Client: The target is a bacterial MaoC-like domain-containing protein: MADSSTMTRGTTMDEVSRVTPFVEQLRPKIGEEIHVSHWFEIKQEDLDVFAKITDDWDYMHNDPEWAKTGPWGATIAHGYFLVSLVSGFMAGAGFPMVQTSDERMLNYGLDRVRFINPVLTGDRVRARLVLTEIVERRPGVNLAKVRATYETERCGDQPHLVADVLMLVVHGDAVDEAR

The starting minibinder is: SELEELLEALEKKYEKLLEKVKKGEFDYDSDDPELTPYHVAYMMFQAKRELEQEKNSKGKKKKKKR

The predicted pose of the binder on its target:
Amino acid sequence: MADSSTMTRGTTMDEVSRVTPFVEQLRPKIGEEIHVSHWFEIKQEDLDVFAKITDDWDYMHNDPEWAKTGPWGATIAHGYFLVSLVSGFMAGAGFPMVQTSDERMLNYGLDRVRFINPVLTGDRVRARLVLTEIVERRPGVNLAKVRATYETERCGDQPHLVADVLMLVVHGDAVDEAR
Amino acid sequence: SELEELLEALEKKYEKLLEKVKKGEFDYDSDDPELTPYHVAYMMFQAKRELEQEKNSKGKKKKKKR
Repeated sequence: MADSSTMTRGTTMDEVSRVTPFVEQLRPKIGEEIHVSHWFEIKQEDLDVFAKITDDWDYMHNDPEWAKTGPWGATIAHGYFLVSLVSGFMAGAGFPMVQTSDERMLNYGLDRVRFINPVLTGDRVRARLVLTEIVERRPGVNLAKVRATYETERCGDQPHLVADVLMLVVHGDAVDEAR
Repeated sequence: SELEELLEALEKKYEKLLEKVKKGEFDYDSDDPELTPYHVAYMMFQAKRELEQEKNSKGKKKKKKR
């Protein structure tokens, strides 16, 4: 039978989709690297836009001619610009556990952020994500803790930034906005 | 000069701290403040800026207009 429309009368796709909550798929992976993000290239124009938006100007970030004679021969990214990339690094095709229609994955916040090594303009940076903890707050509401470690193409596996990212994973009846 | 000596000392400290990072010896979870290569890099940029301002300031008189 080649007609796929007959599948829609049995168990609805919504019911099938809710058999295994995303958080339960994550739970056996506590302690593991669950994702490696795409590379993001640090461009001077992005640092200049960030400085304009945040009013965070400094020669080390925004004056490439001056920085040529500096310790690295280049400007460096603002630490907080790098922090701002973390949500994008969490997303993408390599983060496979967000696959159901009845679940929400919400940015909850950050615990610790540590600046370890400078990231230069022209570097490509990515994050390695280790799932460190899952805390059930109430039925259908879990707090997932992910340690993001930034690395650059130039420096290999040496860390540049470490951030503890808190994500709220909500499923089932809790997805409704009842307060 | 004092700024030149400071910059040289900061460069040595940067390399020492960088080796500590490579060995995995930083305690990311500690609440006790500890300098990293990132912080020493910031100090090196500041020292360079001050040294150039003291020596002559030519070619570095102003930033792009804002």

Consultant: Every structure and binding outcome here is a computational prediction, not an assay result.

Client: The first design mutates the binder's lysine 48 to glutamate and lysine 62 to arginine. Would you keep it or drop it?

Consultant: Drop it; predicted binding suffers badly, and no reliable pose emerges. Lys48, in the second helix, lies against the target's Trp66, Thr69 and Gly70 and hydrogen-bonds to Thr69. Lys62 has no lasting contact, so the shorter, oppositely charged side chain at 48 is the likelier culprit. The starting sequence remains our template.

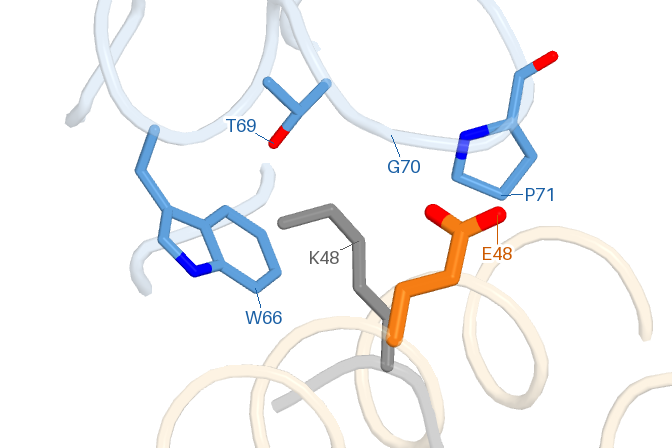
Lysine 48 to glutamate, overlaid on the earlier pose near Trp66, Thr69, Gly70 and Pro71, with the old side chain gray, the new orange and target residues blue. In every panel, a dashed line is a polar contact in that particular model; some don't hold up in repeat predictions, and the text doesn't count them.

Client: Do histidine 39 to glutamate and lysine 60 to glycine gain affinity?

Consultant: No, they sharply reduce predicted affinity. His39 only grazes the target's Phe115, and neither new residue holds a contact. The binder's Pro37 gains packing on target Ile116, while its Tyr28 loses target Arg114. That hardly explains the drop, though glycine might weaken the second helix.

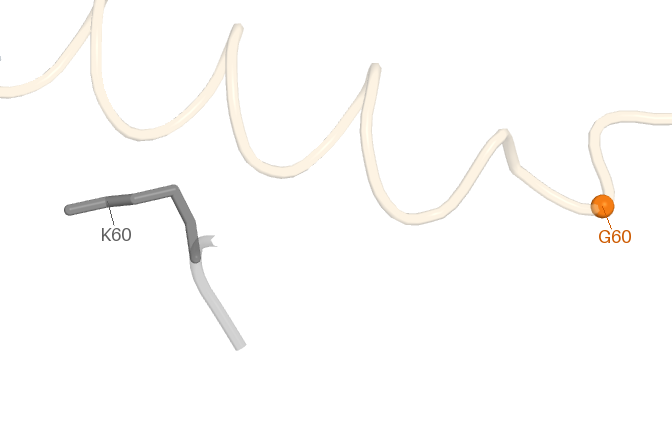
Lysine 60 to glycine, with no target residue close enough to draw.

Client: Is binding preserved with tyrosine 14 to methionine, proline 37 to isoleucine and lysine 60 to leucine?

Consultant: No, it's predicted to fall steeply, leaving no trustworthy pose. Tyr14 reaches from the first helix to the target's Trp72, while Pro37 brushes target residues 116 to 118 and Lys60 makes no steady contact. Losing the aromatic pairing or the proline that starts the second helix could each matter.

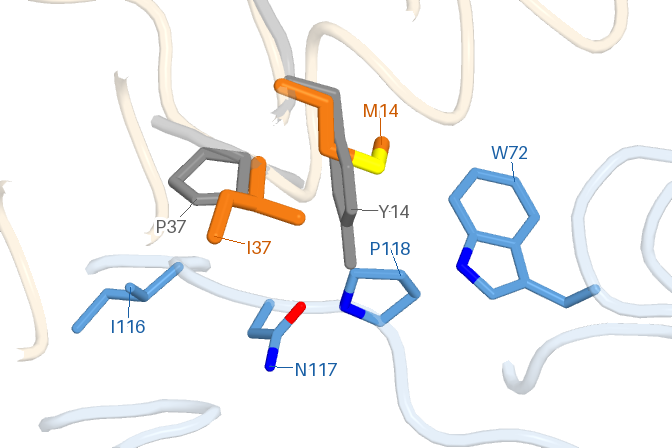
Proline 37 to isoleucine and tyrosine 14 to methionine, with target Trp72, Ile116, Asn117 and Pro118.

Client: Do leucine 18 to serine, aspartate 29 to glutamate and serine 30 to tyrosine make the binder less effective?

Consultant: Yes, less effective in the model. In the loop between the helices, Glu29 keeps aspartate's backbone hydrogen bond to the target's Arg112 and salt bridge with Arg147. Tyr30, however, loses serine's backbone hydrogen bond to target Arg114, a plausible cost. Ser18 also gives up leucine's faint contacts.

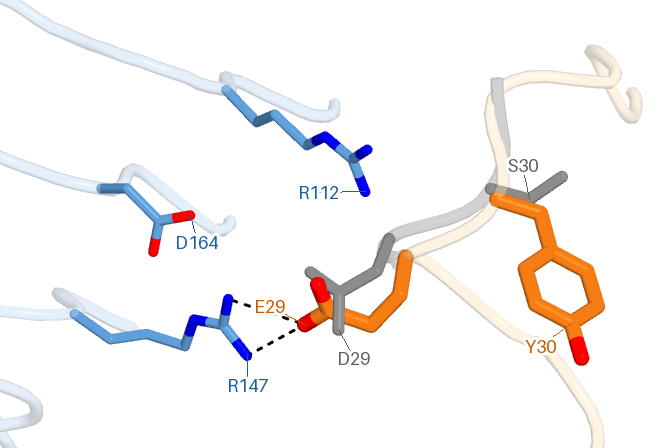
Aspartate 29 to glutamate and serine 30 to tyrosine, with target Arg112, Arg147 and Asp164.

Client: Keep or drop aspartate 29 to glutamate paired with lysine 48 to valine?

Consultant: Drop it; computed binding suffers. Glu29 adds a salt bridge to the target's Arg112 but stays near the like-charged Asp164. Val48 touches target Trp66 and Pro71 but loses Thr69 and Gly70. Lysine's reach may suit this spot better, although Glu29 could share the blame.

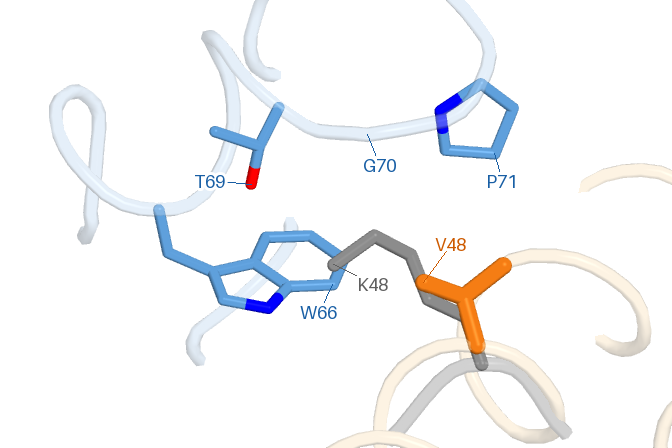
Lysine 48 to valine, with target Trp66, Thr69, Gly70 and Pro71.

Client: Is alanine 41 to threonine a gain-of-affinity mutation?

Consultant: No, predicted affinity drops greatly. Ala41, in the second helix, nestles against the target's Trp72 and Pro118. Threonine keeps both contacts and even hydrogen-bonds to Trp72, so I infer that this snug site tolerates extra bulk poorly.

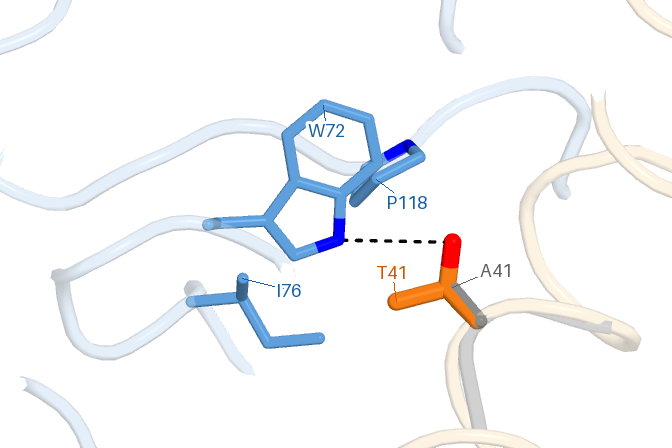
Alanine 41 to threonine, with target Trp72, Ile76 and Pro118.

Client: Does binding survive serine 30 to proline?

Consultant: No, it's expected to be greatly reduced, with no dependable pose. Ser30 makes a backbone hydrogen bond to Arg114 on a target strand. Proline lacks the amide hydrogen and restricts the backbone, which probably spoils the loop's fit.

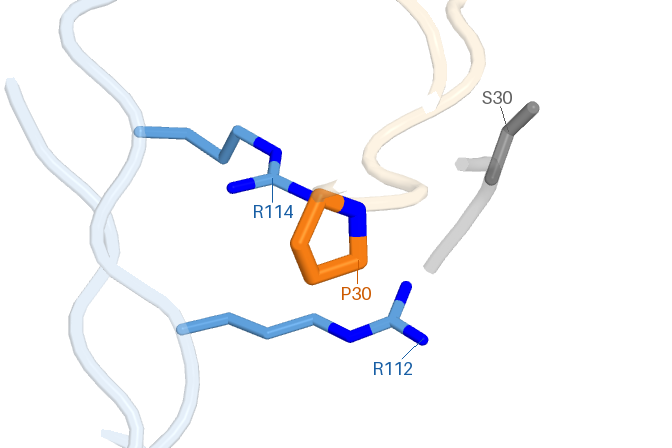
Serine 30 to proline, overlaid on the earlier pose beside target Arg112 and Arg114.

Client: Is the binder less effective with alanine 41 to glutamine, lysine 60 to arginine and arginine 66 to tyrosine?

Consultant: Yes, far less, by prediction. Positions 60 and 66 stay off the interface. Gln41 hydrogen-bonds to the target's Trp72 but loses alanine's packing, and the binder shifts, pulling its Tyr14 off Trp72 and its Tyr38 out of its packing against target Ile116. Crowding at 41 again seems likely.

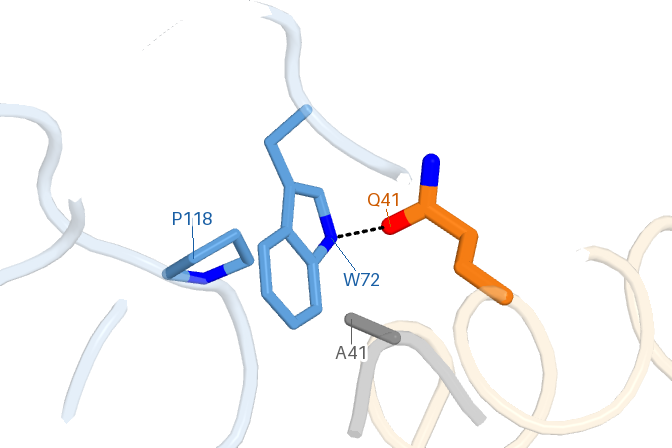
Alanine 41 to glutamine, with target Trp72 and Pro118.

Client: Would you keep lysine 22 to isoleucine with tyrosine 38 to arginine?

Consultant: Drop it; modelled binding suffers severely, and the placement becomes uncertain. Lys22, in the first helix, rests on the target's Gln158. Tyr38 covers target Phe115, Ile116 and Asn117 and pairs backbones with Ile116. Putting a charge on that largely nonpolar patch is my main suspect.

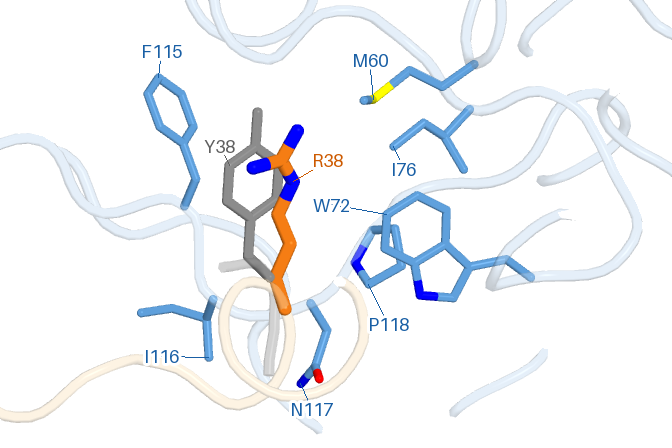
Tyrosine 38 to arginine, with target residues including Phe115, Ile116 and Asn117.

Client: Does glutamine 46 to arginine raise affinity?

Consultant: Yes, predicted affinity improves. Gln46, in the second helix, scarcely reaches the target's Met60. Arginine packs against it and forms a salt bridge with Asp58, while the binder's Arg49 gains one with target Asp63. Matching this acidic patch apparently outweighs Lys48 losing target Thr69 and Gly70. This becomes the template.

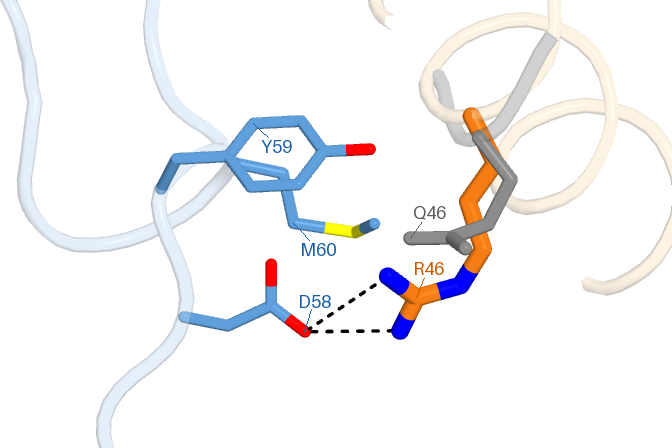
Glutamine 46 to arginine, with target Asp58, Tyr59 and Met60.

Client: Is binding preserved with leucine 18 to lysine and phenylalanine 45 to leucine?

Consultant: Preserved and improved, the prediction says. Lys18 stays marginal, and Leu45 meets the same hydrophobic target residues as phenylalanine: Met60, Trp66, Pro71, Trp72 and Ile76. The binder's Tyr14 gains a hydrogen bond to Trp72 and its Lys48 regains one to Thr69, though Arg49 loses target Asp63. Leucine may let its neighbours settle closer, but neither mutation is tested alone. Both enter the template.

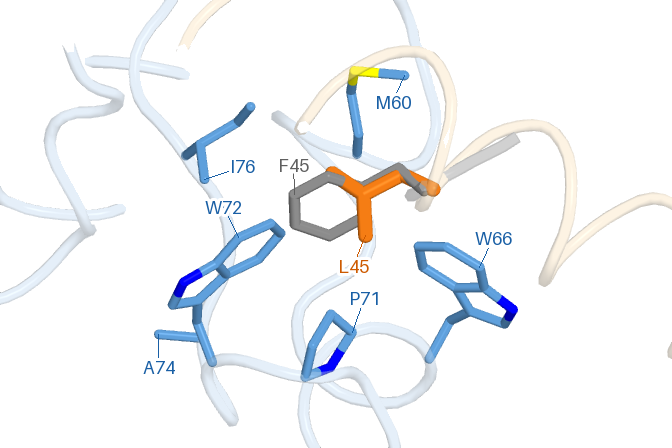
Phenylalanine 45 to leucine, with target residues including Met60, Trp66, Trp72 and Ile76.

Client: Do leucine 17 to alanine, tyrosine 42 to leucine and leucine 45 to tyrosine make it less effective?

Consultant: Yes, predicted binding is much weaker, with no convincing pose. Leu17 has no steady target contact, while Tyr42 packs on the target's Met60, His61 and Ile76 and hydrogen-bonds to His61. Tyr45 would push a larger ring and a hydroxyl into the hydrophobic pocket, one possible cause among three.

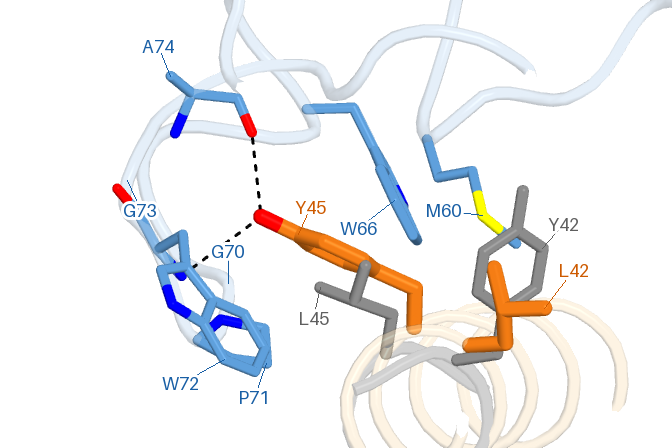
Leucine 45 to tyrosine and tyrosine 42 to leucine, with target residues including Met60, Trp66 and Trp72.

Client: Keep or drop alanine 41 to proline?

Consultant: Drop it; expected binding suffers heavily, and no credible pose remains. Proline probably both crowds the target's Trp72 and Pro118 and distorts the helix. All three larger residues tried here fare far worse than alanine.

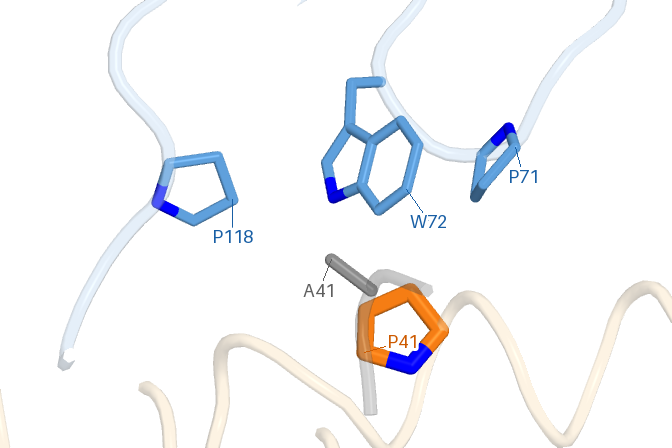
Alanine 41 to proline, with target Pro71, Trp72 and Pro118.

Client: Is there an affinity gain from proline 37 to glutamine with leucine 45 to isoleucine?

Consultant: No, computed affinity falls. Gln37 adds hydrogen bonds to the target's Asn117 and the Ile116 backbone, and Ile45 keeps leucine's partners. But the binder's Tyr14 trades its hydrogen bond to Trp72 for one to Asn117, and its Lys48 leaves target Trp66. Either mutation could be unsettling the fit.

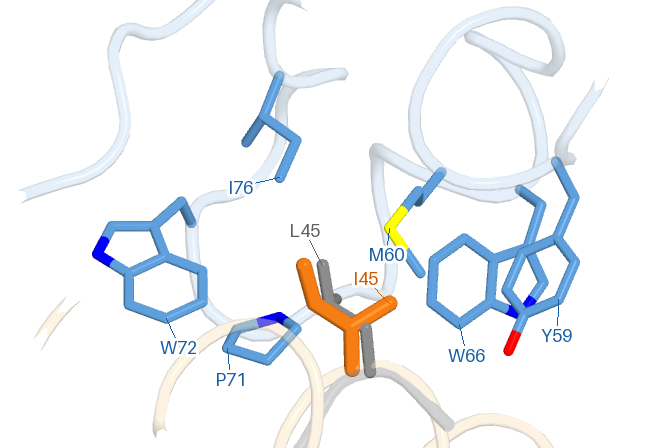
Leucine 45 to isoleucine, with target residues including Met60, Trp66, Trp72 and Ile76.

Client: Is binding preserved with tyrosine 28 to proline?

Consultant: No, the model has it greatly reduced and cannot place the binder reliably. Tyr28 lies across the target's Arg114, Ile116 and Val162. Proline cannot cover that strand surface and may also bend the binding loop.

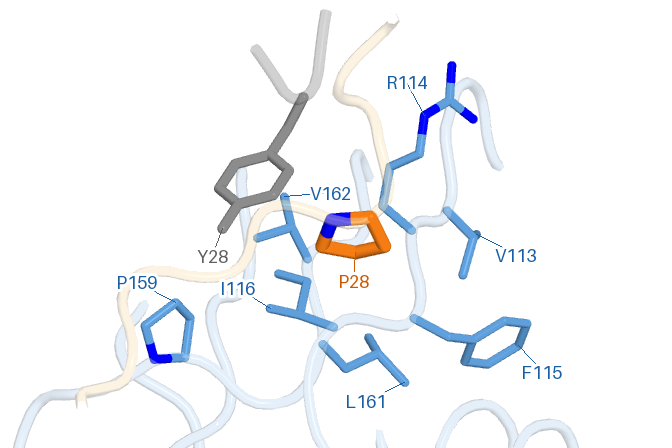
Tyrosine 28 to proline, overlaid on the earlier pose near target Arg114, Ile116 and Val162.

Client: Do tyrosine 42 to glutamine, arginine 49 to tyrosine and glutamate 52 to aspartate render the binder less effective?

Consultant: No, it's predicted to be more effective. Gln42 retains only the target's Met60, Tyr49 takes over arginine's packing on Tyr59 and Trp66, and Asp52 keeps the hydrogen bond to Trp66. No new contact explains the gain; perhaps a ring at 49 suits those aromatic partners. All three join the template.

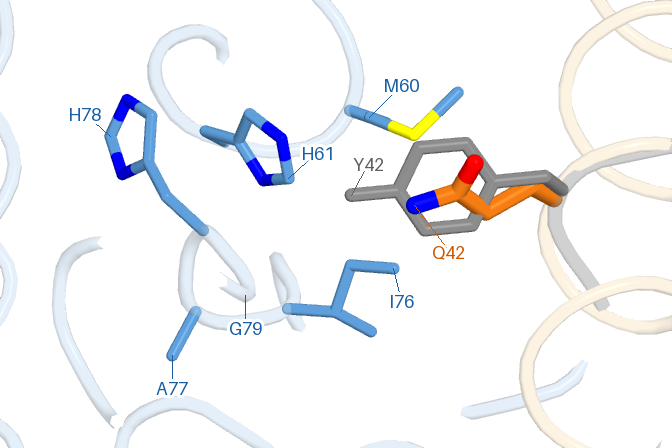
Tyrosine 42 to glutamine, with target residues including Met60, His61 and Ile76.

Client: Would you keep aspartate 52 to isoleucine?

Consultant: Drop it; predicted binding suffers. Isoleucine cannot accept the hydrogen bond from the target's Trp66 and only skims it and Thr69. The binder's Tyr14 and Lys48 lose their hydrogen bonds too. This position seems to need an acceptor.

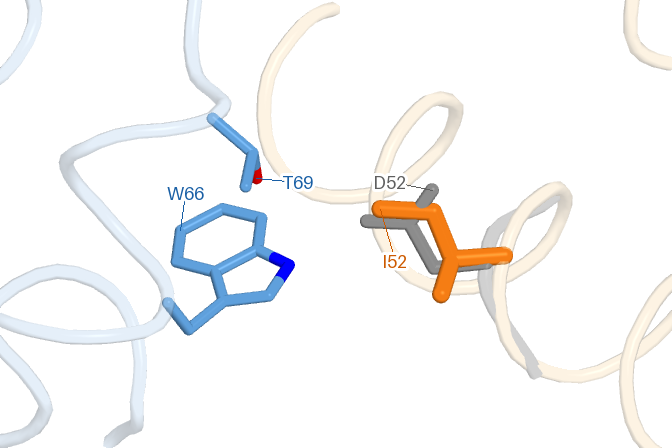
Aspartate 52 to isoleucine, with target Trp66 and Thr69.

Client: Which design is best overall?

Consultant: The template carrying Lys18, Gln42, Leu45, Arg46, Tyr49 and Asp52. It has a confidently modelled interface and is predicted to bind far better than the start: SELEELLEALEKKYEKLKEKVKKGEFDYDSDDPELTPYHVAQMMLRAKYELDQEKNSKGKKKKKKR

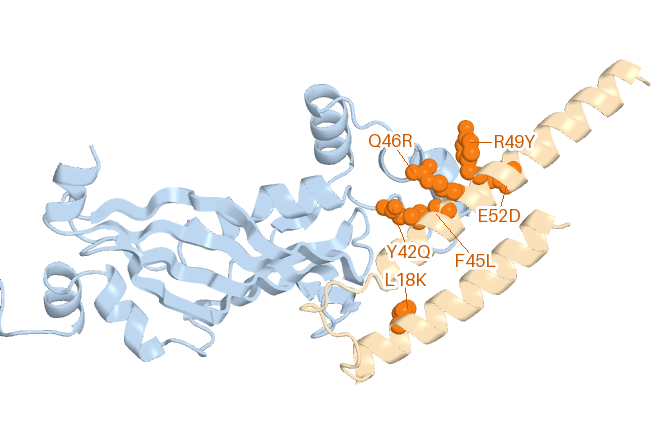
The final complex, with the target pale blue, the binder pale orange and the mutated side chains as orange spheres.

Client: What does this target want from a binder?

Consultant: Along the target's strands, the predictions favor the binder's Tyr28 and Tyr38 packing around Ile116, backbone hydrogen bonds from positions 29, 30 and 38, and aspartates 29 and 31 facing Arg112, Arg114 and Arg147.

Around the target's Trp72 and Trp66, they favor Tyr14, a small alanine at 41 and a nonpolar residue at 45, leucine in the best design. At the rim, they favor arginine at 46 for target Asp58, a long lysine at 48 and a hydrogen-bond acceptor at 52. Gln42 and Tyr49 fit, though their separate effects are unknown.

They disfavor proline at 28, 30 or 41, extra bulk at 41 and isoleucine at 52. Arginine at 38, tyrosine at 45 and glutamate at 48 are also suspect, though each appears only alongside other mutations. An added hydrogen bond does not appear to make up for a poor fit.